The binding site on the bacterial small ribosomal subunit protein uS8 poses a problem of mixed chemistry. It is made mostly of loops, where acidic and basic side chains lie among hydrophobic ones and exposed backbone. A binder must cover the greasy parts while accommodating both kinds of charge. Nothing here has been assayed: all structures and effects on binding are a model's predictions.

The target sequence: MDTIANMLTIIRNGCMAKKSEVIVQYSKINEKIIDIFKKEGFILGYEKEMKDNHPVIKVKLGYDDKKRPIINSLIRVSKPGRRVYVKHAAIQPVKRGLGVAILSTSKGVMTDKEAIKNNIGGELLCKIW

The starting design, a 63-residue minibinder that meets the target with two helices: GNLSPEEGEARFYALLRAARRELAKALVKVKELRESGKDPERLAKVEAMVKVLREVWEKYILQ

Backbone model:
Amino acid sequence: MDTIANMLTIIRNGCMAKKSEVIVQYSKINEKIIDIFKKEGFILGYEKEMKDNHPVIKVKLGYDDKKRPIINSLIRVSKPGRRVYVKHAAIQPVKRGLGVAILSTSKGVMTDKEAIKNNIGGELLCKIW
Amino acid sequence: GNLSPEEGEARFYALLRAARRELAKALVKVKELRESGKDPERLAKVEAMVKVLREVWEKYILQ
Repeated sequence: MDTIANMLTIIRNGCMAKKSEVIVQYSKINEKIIDIFKKEGFILGYEKEMKDNHPVIKVKLGYDDKKRPIINSLIRVSKPGRRVYVKHAAIQPVKRGLGVAILSTSKGVMTDKEAIKNNIGGELLCKIW
Repeated sequence: GNLSPEEGEARFYALLRAARRELAKALVKVKELRESGKDPERLAKVEAMVKVLREVWEKYILQ
């Protein structure tokens, strides 16, 4: 099971359906990715909650005054059956720098810009713009 | 001095990312002000800011 891919699909479908919020499975990695989405302005906020005795994350989706989602695209890159690793020198800008790539590194989960600043590579988890 | 084309482009996209972050903050504030109902003048100002930020975003993002 790919809990990151499941989360991204739920968020993508929620945006297409113009939902105000969606519920995704809690995991440490999902929470770290969602925190980056919040800090980068792709979502309005998130809350960790309990649902049917299981932890979940409630993600608050954002739309402009014309009802267009702030999130334009969500791409799962590295998958359990086919992992993708990049060295810091090979990290490419997402959408010419508008978007973000999220990496799992030995120093934690971080954005492409943070990884470049720290001269560190890692597993390329997903991209958002 | 002018920035190189590469430096100018990087700075431009950094400004767009900042505008996205500010748009998200403004949308949260609109929700809070609408729910409280206490300050219609402030609500109108923040709603106008959402429109301005959306116009910036629309012009450069949805090409």

Substitutions always refer to the binder. Each variant is compared with the parent sequence, meaning the best design so far.

In the binder's first helix, R21 forms a salt bridge with target E40; in the second, E58 pairs with target K66 and R68. After R21K+E58Q, is binding predicted to be more or less avid?

Result: Apparently neither. K21 still touches E40 and Q58 just grazes R68, but the salt bridges are gone, which suggests that they contribute little.

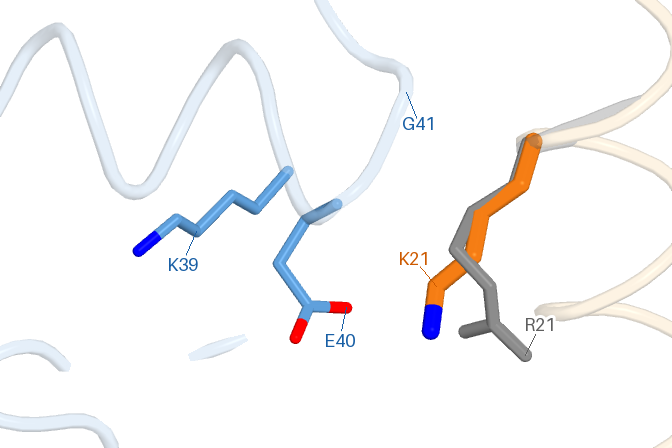
R21K near target K39, E40 and G41, with the old side chain gray, the new one orange and target residues blue, as in all the close-ups. Throughout, dashed lines are the polar contacts of just the one model drawn; a bond that most other predictions lack is treated as absent in the text.

Binder R17, in the first helix, hydrogen-bonds to the backbone of target G97 and lies against L98 and the like-charged K113. Might R17D+E58D, which also shortens the partner of target K66 and R68, wreck binding?

Result: Yes, predicted binding worsens sharply, and the model cannot place the binder reliably. Since E58Q was tolerated, suspicion falls on D17, which cannot donate arginine's hydrogen bond, though neither substitution is isolated.

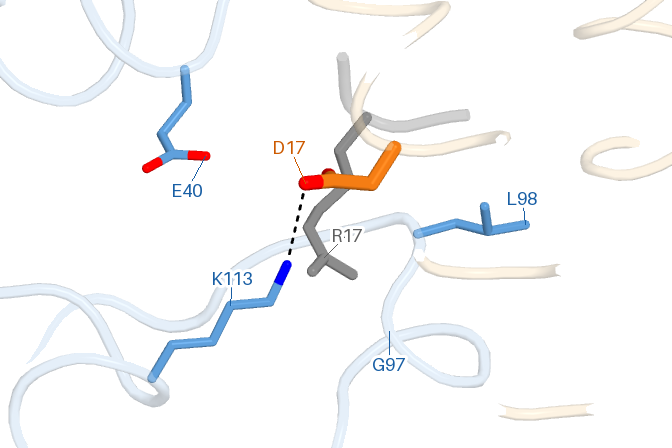
R17D with target E40, G97, L98 and K113.

Binder R20, in the first helix, hydrogen-bonds to the backbones of target E40 and L98, forms a salt bridge with E40, and rests against G41, F42 and I70. Is R20N predicted to bind better, worse or the same?

Result: Far worse, with no dependable binding geometry. Asparagine is probably too short to span these partners, and it has no charge to offer E40.

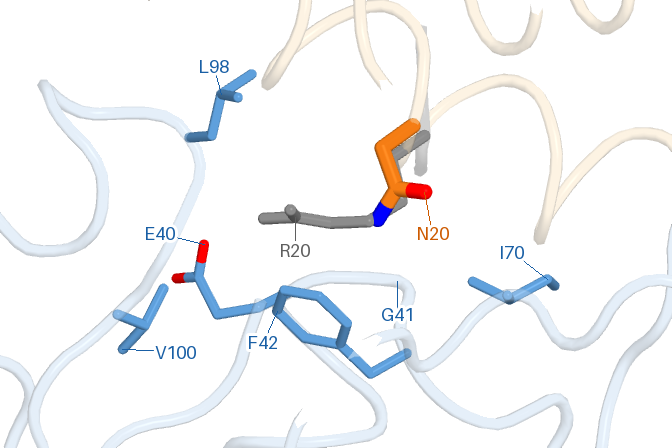
R20N with target E40, G41, F42, I70, L98 and V100.

Binder K51, in the second helix, only brushes target D65, while L62, in the terminal loop, leans on target R68. Which way does predicted binding move with K51A+L62Y?

Result: It stays about flat. Both new residues keep similar contacts, and binder E58 loses its salt bridge to target K66 at no evident net cost.

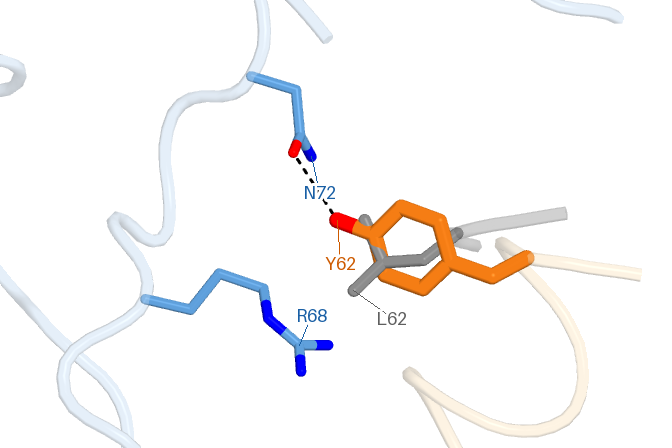
L62Y with target R68 and N72.

In the first helix, L16 touches target L98 and L27 touches target L44. Is L16Y+L27Y likely to make the binder stickier?

Result: No, likely far less sticky, and no convincing complex emerges. Tyrosine may be too bulky or polar for these leucine-to-leucine contacts, but either substitution could be responsible.

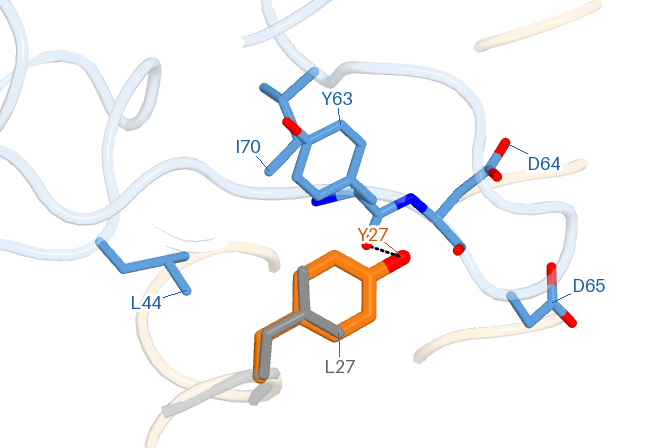
L27Y with target L44, Y63, D64, D65 and I70.

Binder E9, early in the first helix, forms a salt bridge with target R96. After E9P, is binding expected to be more or less avid?

Result: Neither, it seems. P9 makes no lasting target contact; elsewhere, binder L27 gains target I70 and binder E58 loses its bridge to K66. The R96 pairing looks dispensable, and proline may be tolerated because it sits near the helix's start.

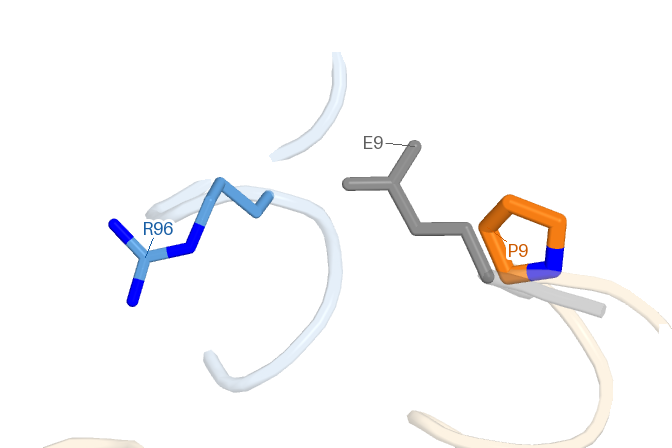
E9P with target R96.

Binder R17 contacts target G97, L98 and K113, and binder L62 contacts target R68. Should we worry about R17E+L62N?

Result: Yes, predicted binding is much weaker and the binder's placement becomes uncertain. An acid might seem to suit K113, yet both variants with one at position 17 fare badly. The G97 backbone bond may matter more than charge matching, although each variant carries a second substitution.

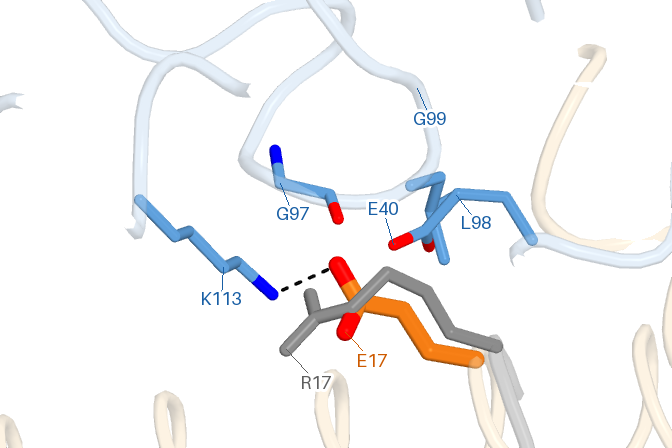
R17E with target E40, G97, L98, G99 and K113.

Is L62F alone, replacing the leucine beside target R68, predicted to be better, worse or the same?

Result: Worse. F62 still touches R68, and binder E58 loses its bridge to target K66. The tolerated K51A+L62Y variant shows the same pattern, so the contacts do not explain this decline.

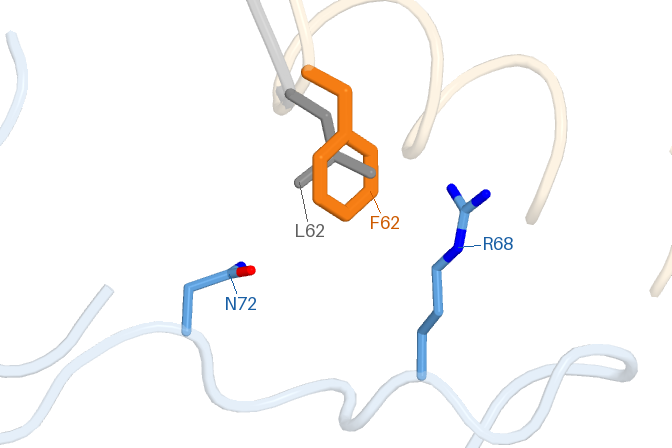
L62F with target R68 and N72.

Binder R20 links the backbones of target E40 and L98 while covering F42 and I70. Which way does predicted binding move with R20W?

Result: Steeply downward, leaving no trustworthy docked structure. Tryptophan offers ample surface, but its rigid, neutral ring presumably cannot reproduce arginine's polar bonds.

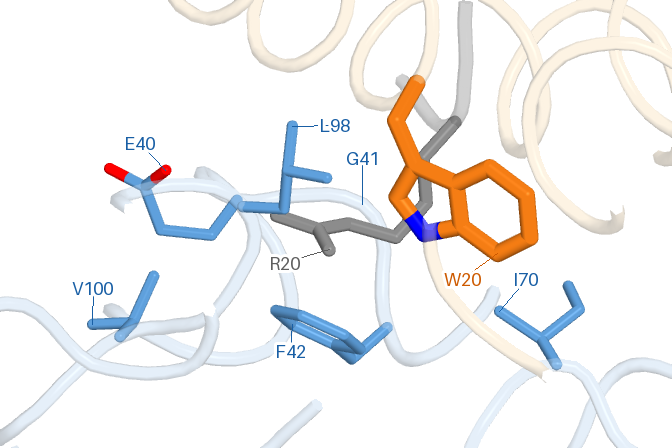
R20W with target E40, G41, F42, I70, L98 and V100.

Binder W57, in the second helix, lies against target L98. Is W57R likely to make the binder stickier?

Result: Yes, likely stickier. R57 gives up L98 and hydrogen-bonds to the backbone of target I70, suggesting that a long, flexible donor suits this spot better than a ring. W57R is carried forward into the parent sequence.

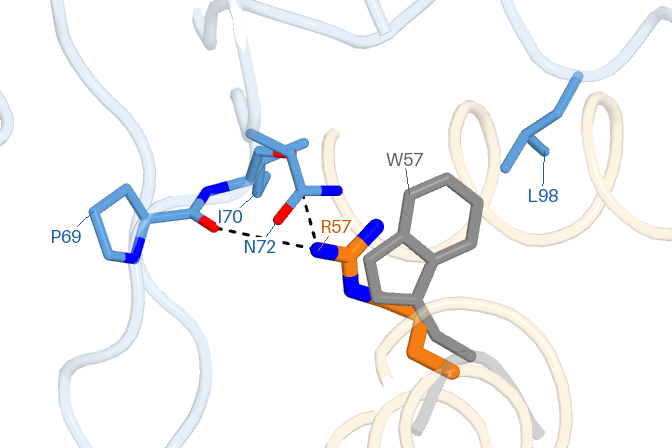
W57R with target P69, I70, N72 and L98.

R20K keeps a positive charge on the residue that bonds to target E40 and L98. Is binding predicted to be more or less avid?

Result: Much less avid, it seems. K20 retains the E40 backbone bond and touches F42 and I70, but loses the L98 bond and the E40 salt bridge. Binder R57 gains a bridge to target D64, while binder L23 leaves I70. Lysine's single amino group apparently cannot replace arginine's branched guanidinium.

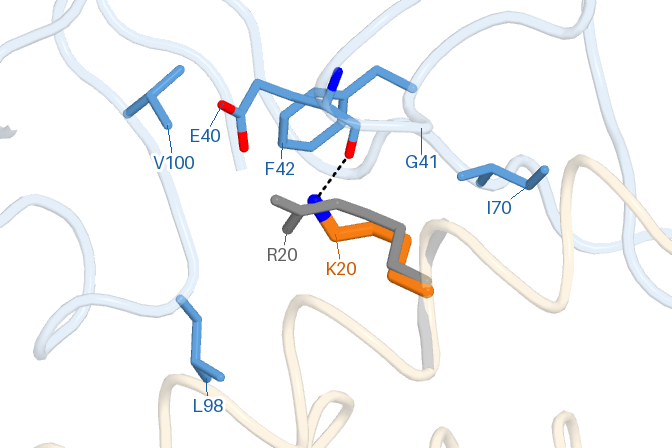
R20K with target E40, G41, F42, I70, L98 and V100.

Binder R57 now bonds to the backbone of target I70. Might R57Y damage binding?

Result: Yes, the predicted loss is large. Y57 returns to target L98 without the backbone bond, and binder R54 no longer rests against target K66. As with tryptophan, hydrophobic contact seems a poor exchange for arginine's polar reach.

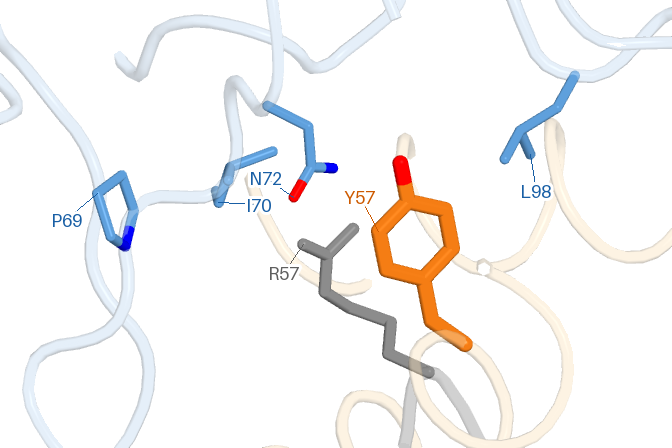
R57Y with target P69, I70, N72 and L98.

Binder V50, in the second helix, sits against target D65. Is V50T predicted to be better, worse or the same?

Result: About the same. The similarly sized T50 makes only glancing contact with D65, so this position probably adds little.

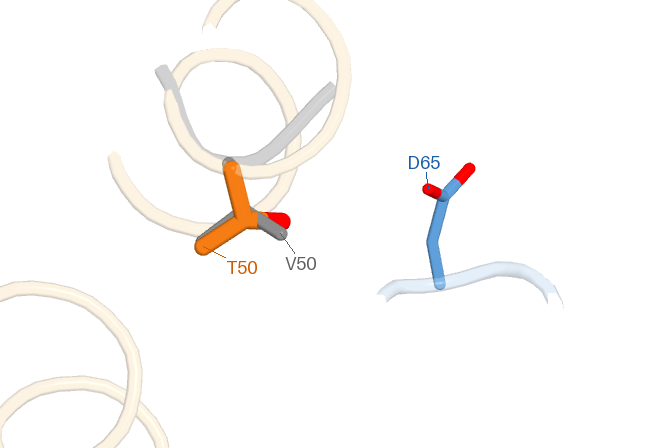
V50T with target D65.

Binder R21 pairs with target E40, and A24, a helical turn along, touches target G41. Which way does predicted binding move with R21E+A24Q?

Result: Downward. Q24 hydrogen-bonds to the backbones of target K38 and I43 and touches G41 and L44; binder L27 gains target Y63, while binder L23 loses I70. E21, however, puts an acid beside E40. Repulsion could cost more than merely losing the salt bridge did, though the larger Q24 may also be at fault.

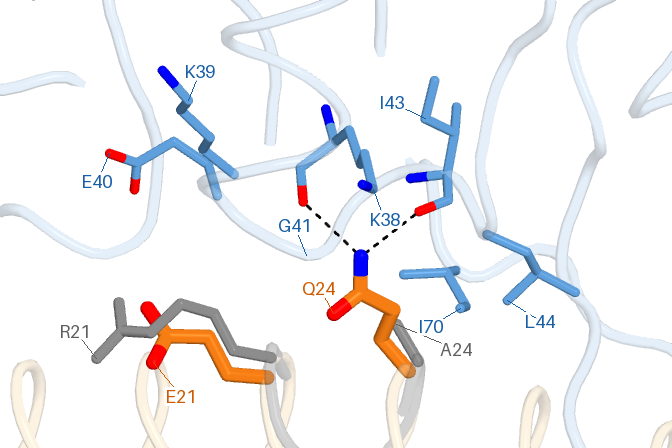
R21E+A24Q with target K38, K39, E40, G41, I43, L44 and I70.

Binder L23, in the first helix, touches target I70. R54, in the second, contacts target D64, D65 and K66, pairing with D65 but sitting near the positive K66 and R68. Is L23F+R54E likely to make the binder stickier?

Result: Yes, likely stickier. F23 covers both D64 and I70, and E54 hydrogen-bonds to the backbone of D65 despite their like charges. Binder R57 trades its I70 bond for a salt bridge with D64. Wider packing and relief of positive-charge crowding may both help, but their shares cannot be separated. Both substitutions join W57R in the parent sequence.

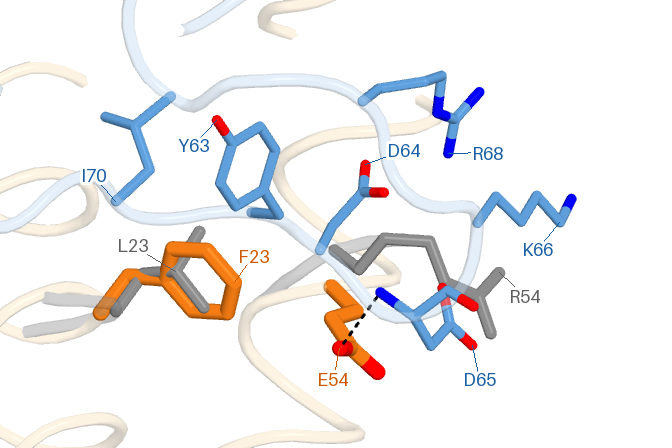
L23F+R54E with target Y63, D64, D65, K66, R68 and I70.

Binder R20 still bonds to target E40 and L98 beside the hydrophobic F42 and I70. After R20L, is binding expected to be more or less avid?

Result: Far less avid. L20 only skims E40, G41 and L98. Binder R17 swings from target G97 to E40, and binder Y13 leaves G97 while gaining a hydrogen bond to R96. This rearrangement apparently cannot make up for the polar bonds that leucine lacks.

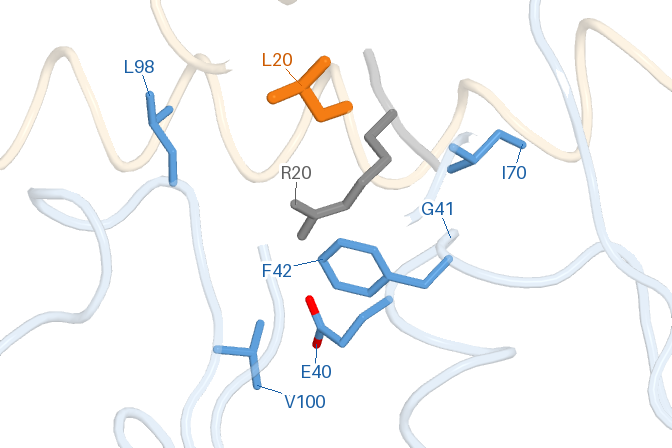
R20L with target E40, G41, F42, I70, L98 and V100.

Binder F23 covers target D64 and I70, and binder R57 pairs with D64. Should we worry about F23Y+R57K?

Result: Yes, binding is predicted to worsen. Y23 and K57 keep the same partners, so the contacts leave the loss unexplained. Either the added hydroxyl or the missing guanidinium could matter.

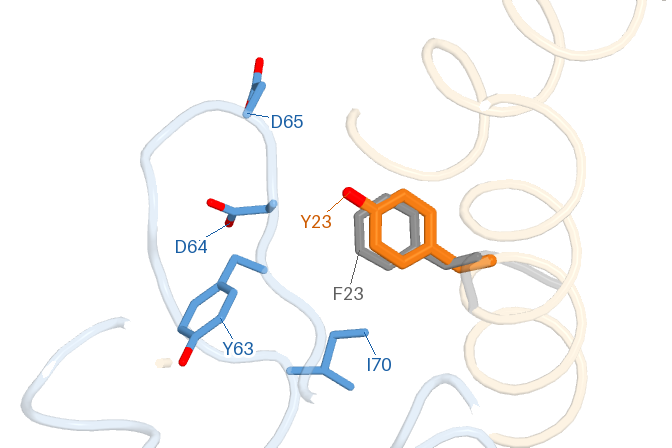
F23Y with target Y63, D64, D65 and I70.

Binder Y13, in the first helix, lies along target R96, G97 and L98, and binder L27 touches target L44. Is Y13F+L27F predicted to be better, worse or the same?

Result: Far worse. F13 keeps R96 and L98 but loses G97, while F27 leaves L44 and scarcely reaches Y63. Both variants with a ring at position 27 fare badly, hinting at a poor fit, though neither isolates it.

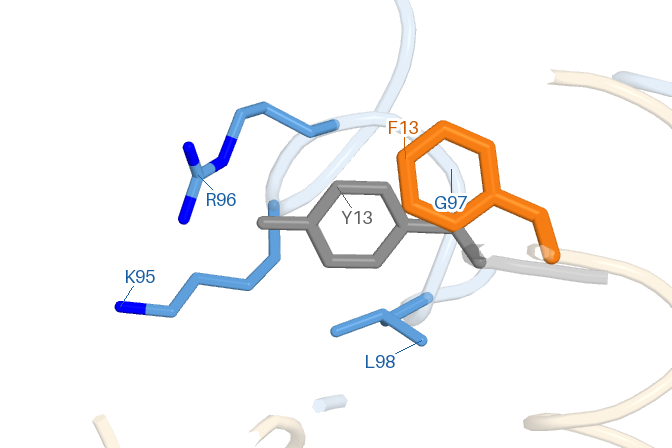
Y13F with target K95, R96, G97 and L98.

The best design overall carries L23F+R54E+W57R. Its interface is modelled with confidence, and it is predicted to bind far better than the starting design.

Its sequence: GNLSPEEGEARFYALLRAARREFAKALVKVKELRESGKDPERLAKVEAMVKVLEEVREKYILQ

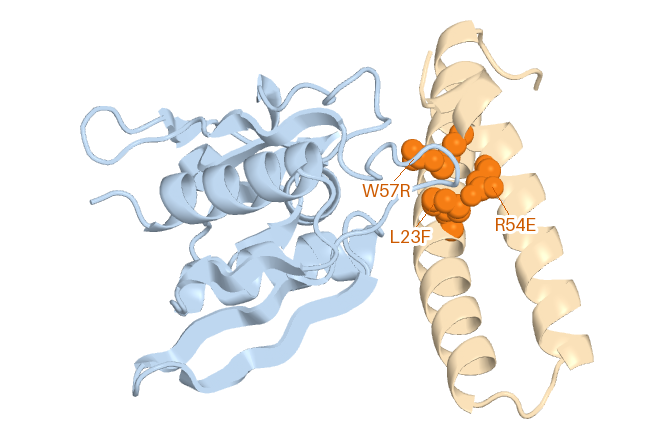
The final complex, with the target pale blue, the binder pale orange and the side chains that differ from the start as orange spheres.

Above all, the predictions favor arginine at binder position 20, linking target E40 and L98; asparagine, tryptophan, lysine and leucine all fall far short. They also favor arginine over an aromatic ring at 57, within reach of target D64 or the I70 backbone. On evidence from paired substitutions, they favor F23 over target I70 together with E54 beside the D65 backbone, R17 at target G97, Y13 and L16 against target L98, and L27 against target L44.

The salt bridges from binder positions 9, 21 and 58 look individually less important, and position 50 accepts threonine. Best avoided are phenylalanine at 62 and, less certainly, acids at 17 or 21 and rings at 16 or 27. In the model, this target favors long arginines that reach its backbone and acidic groups, supported by closely fitted hydrophobic side chains.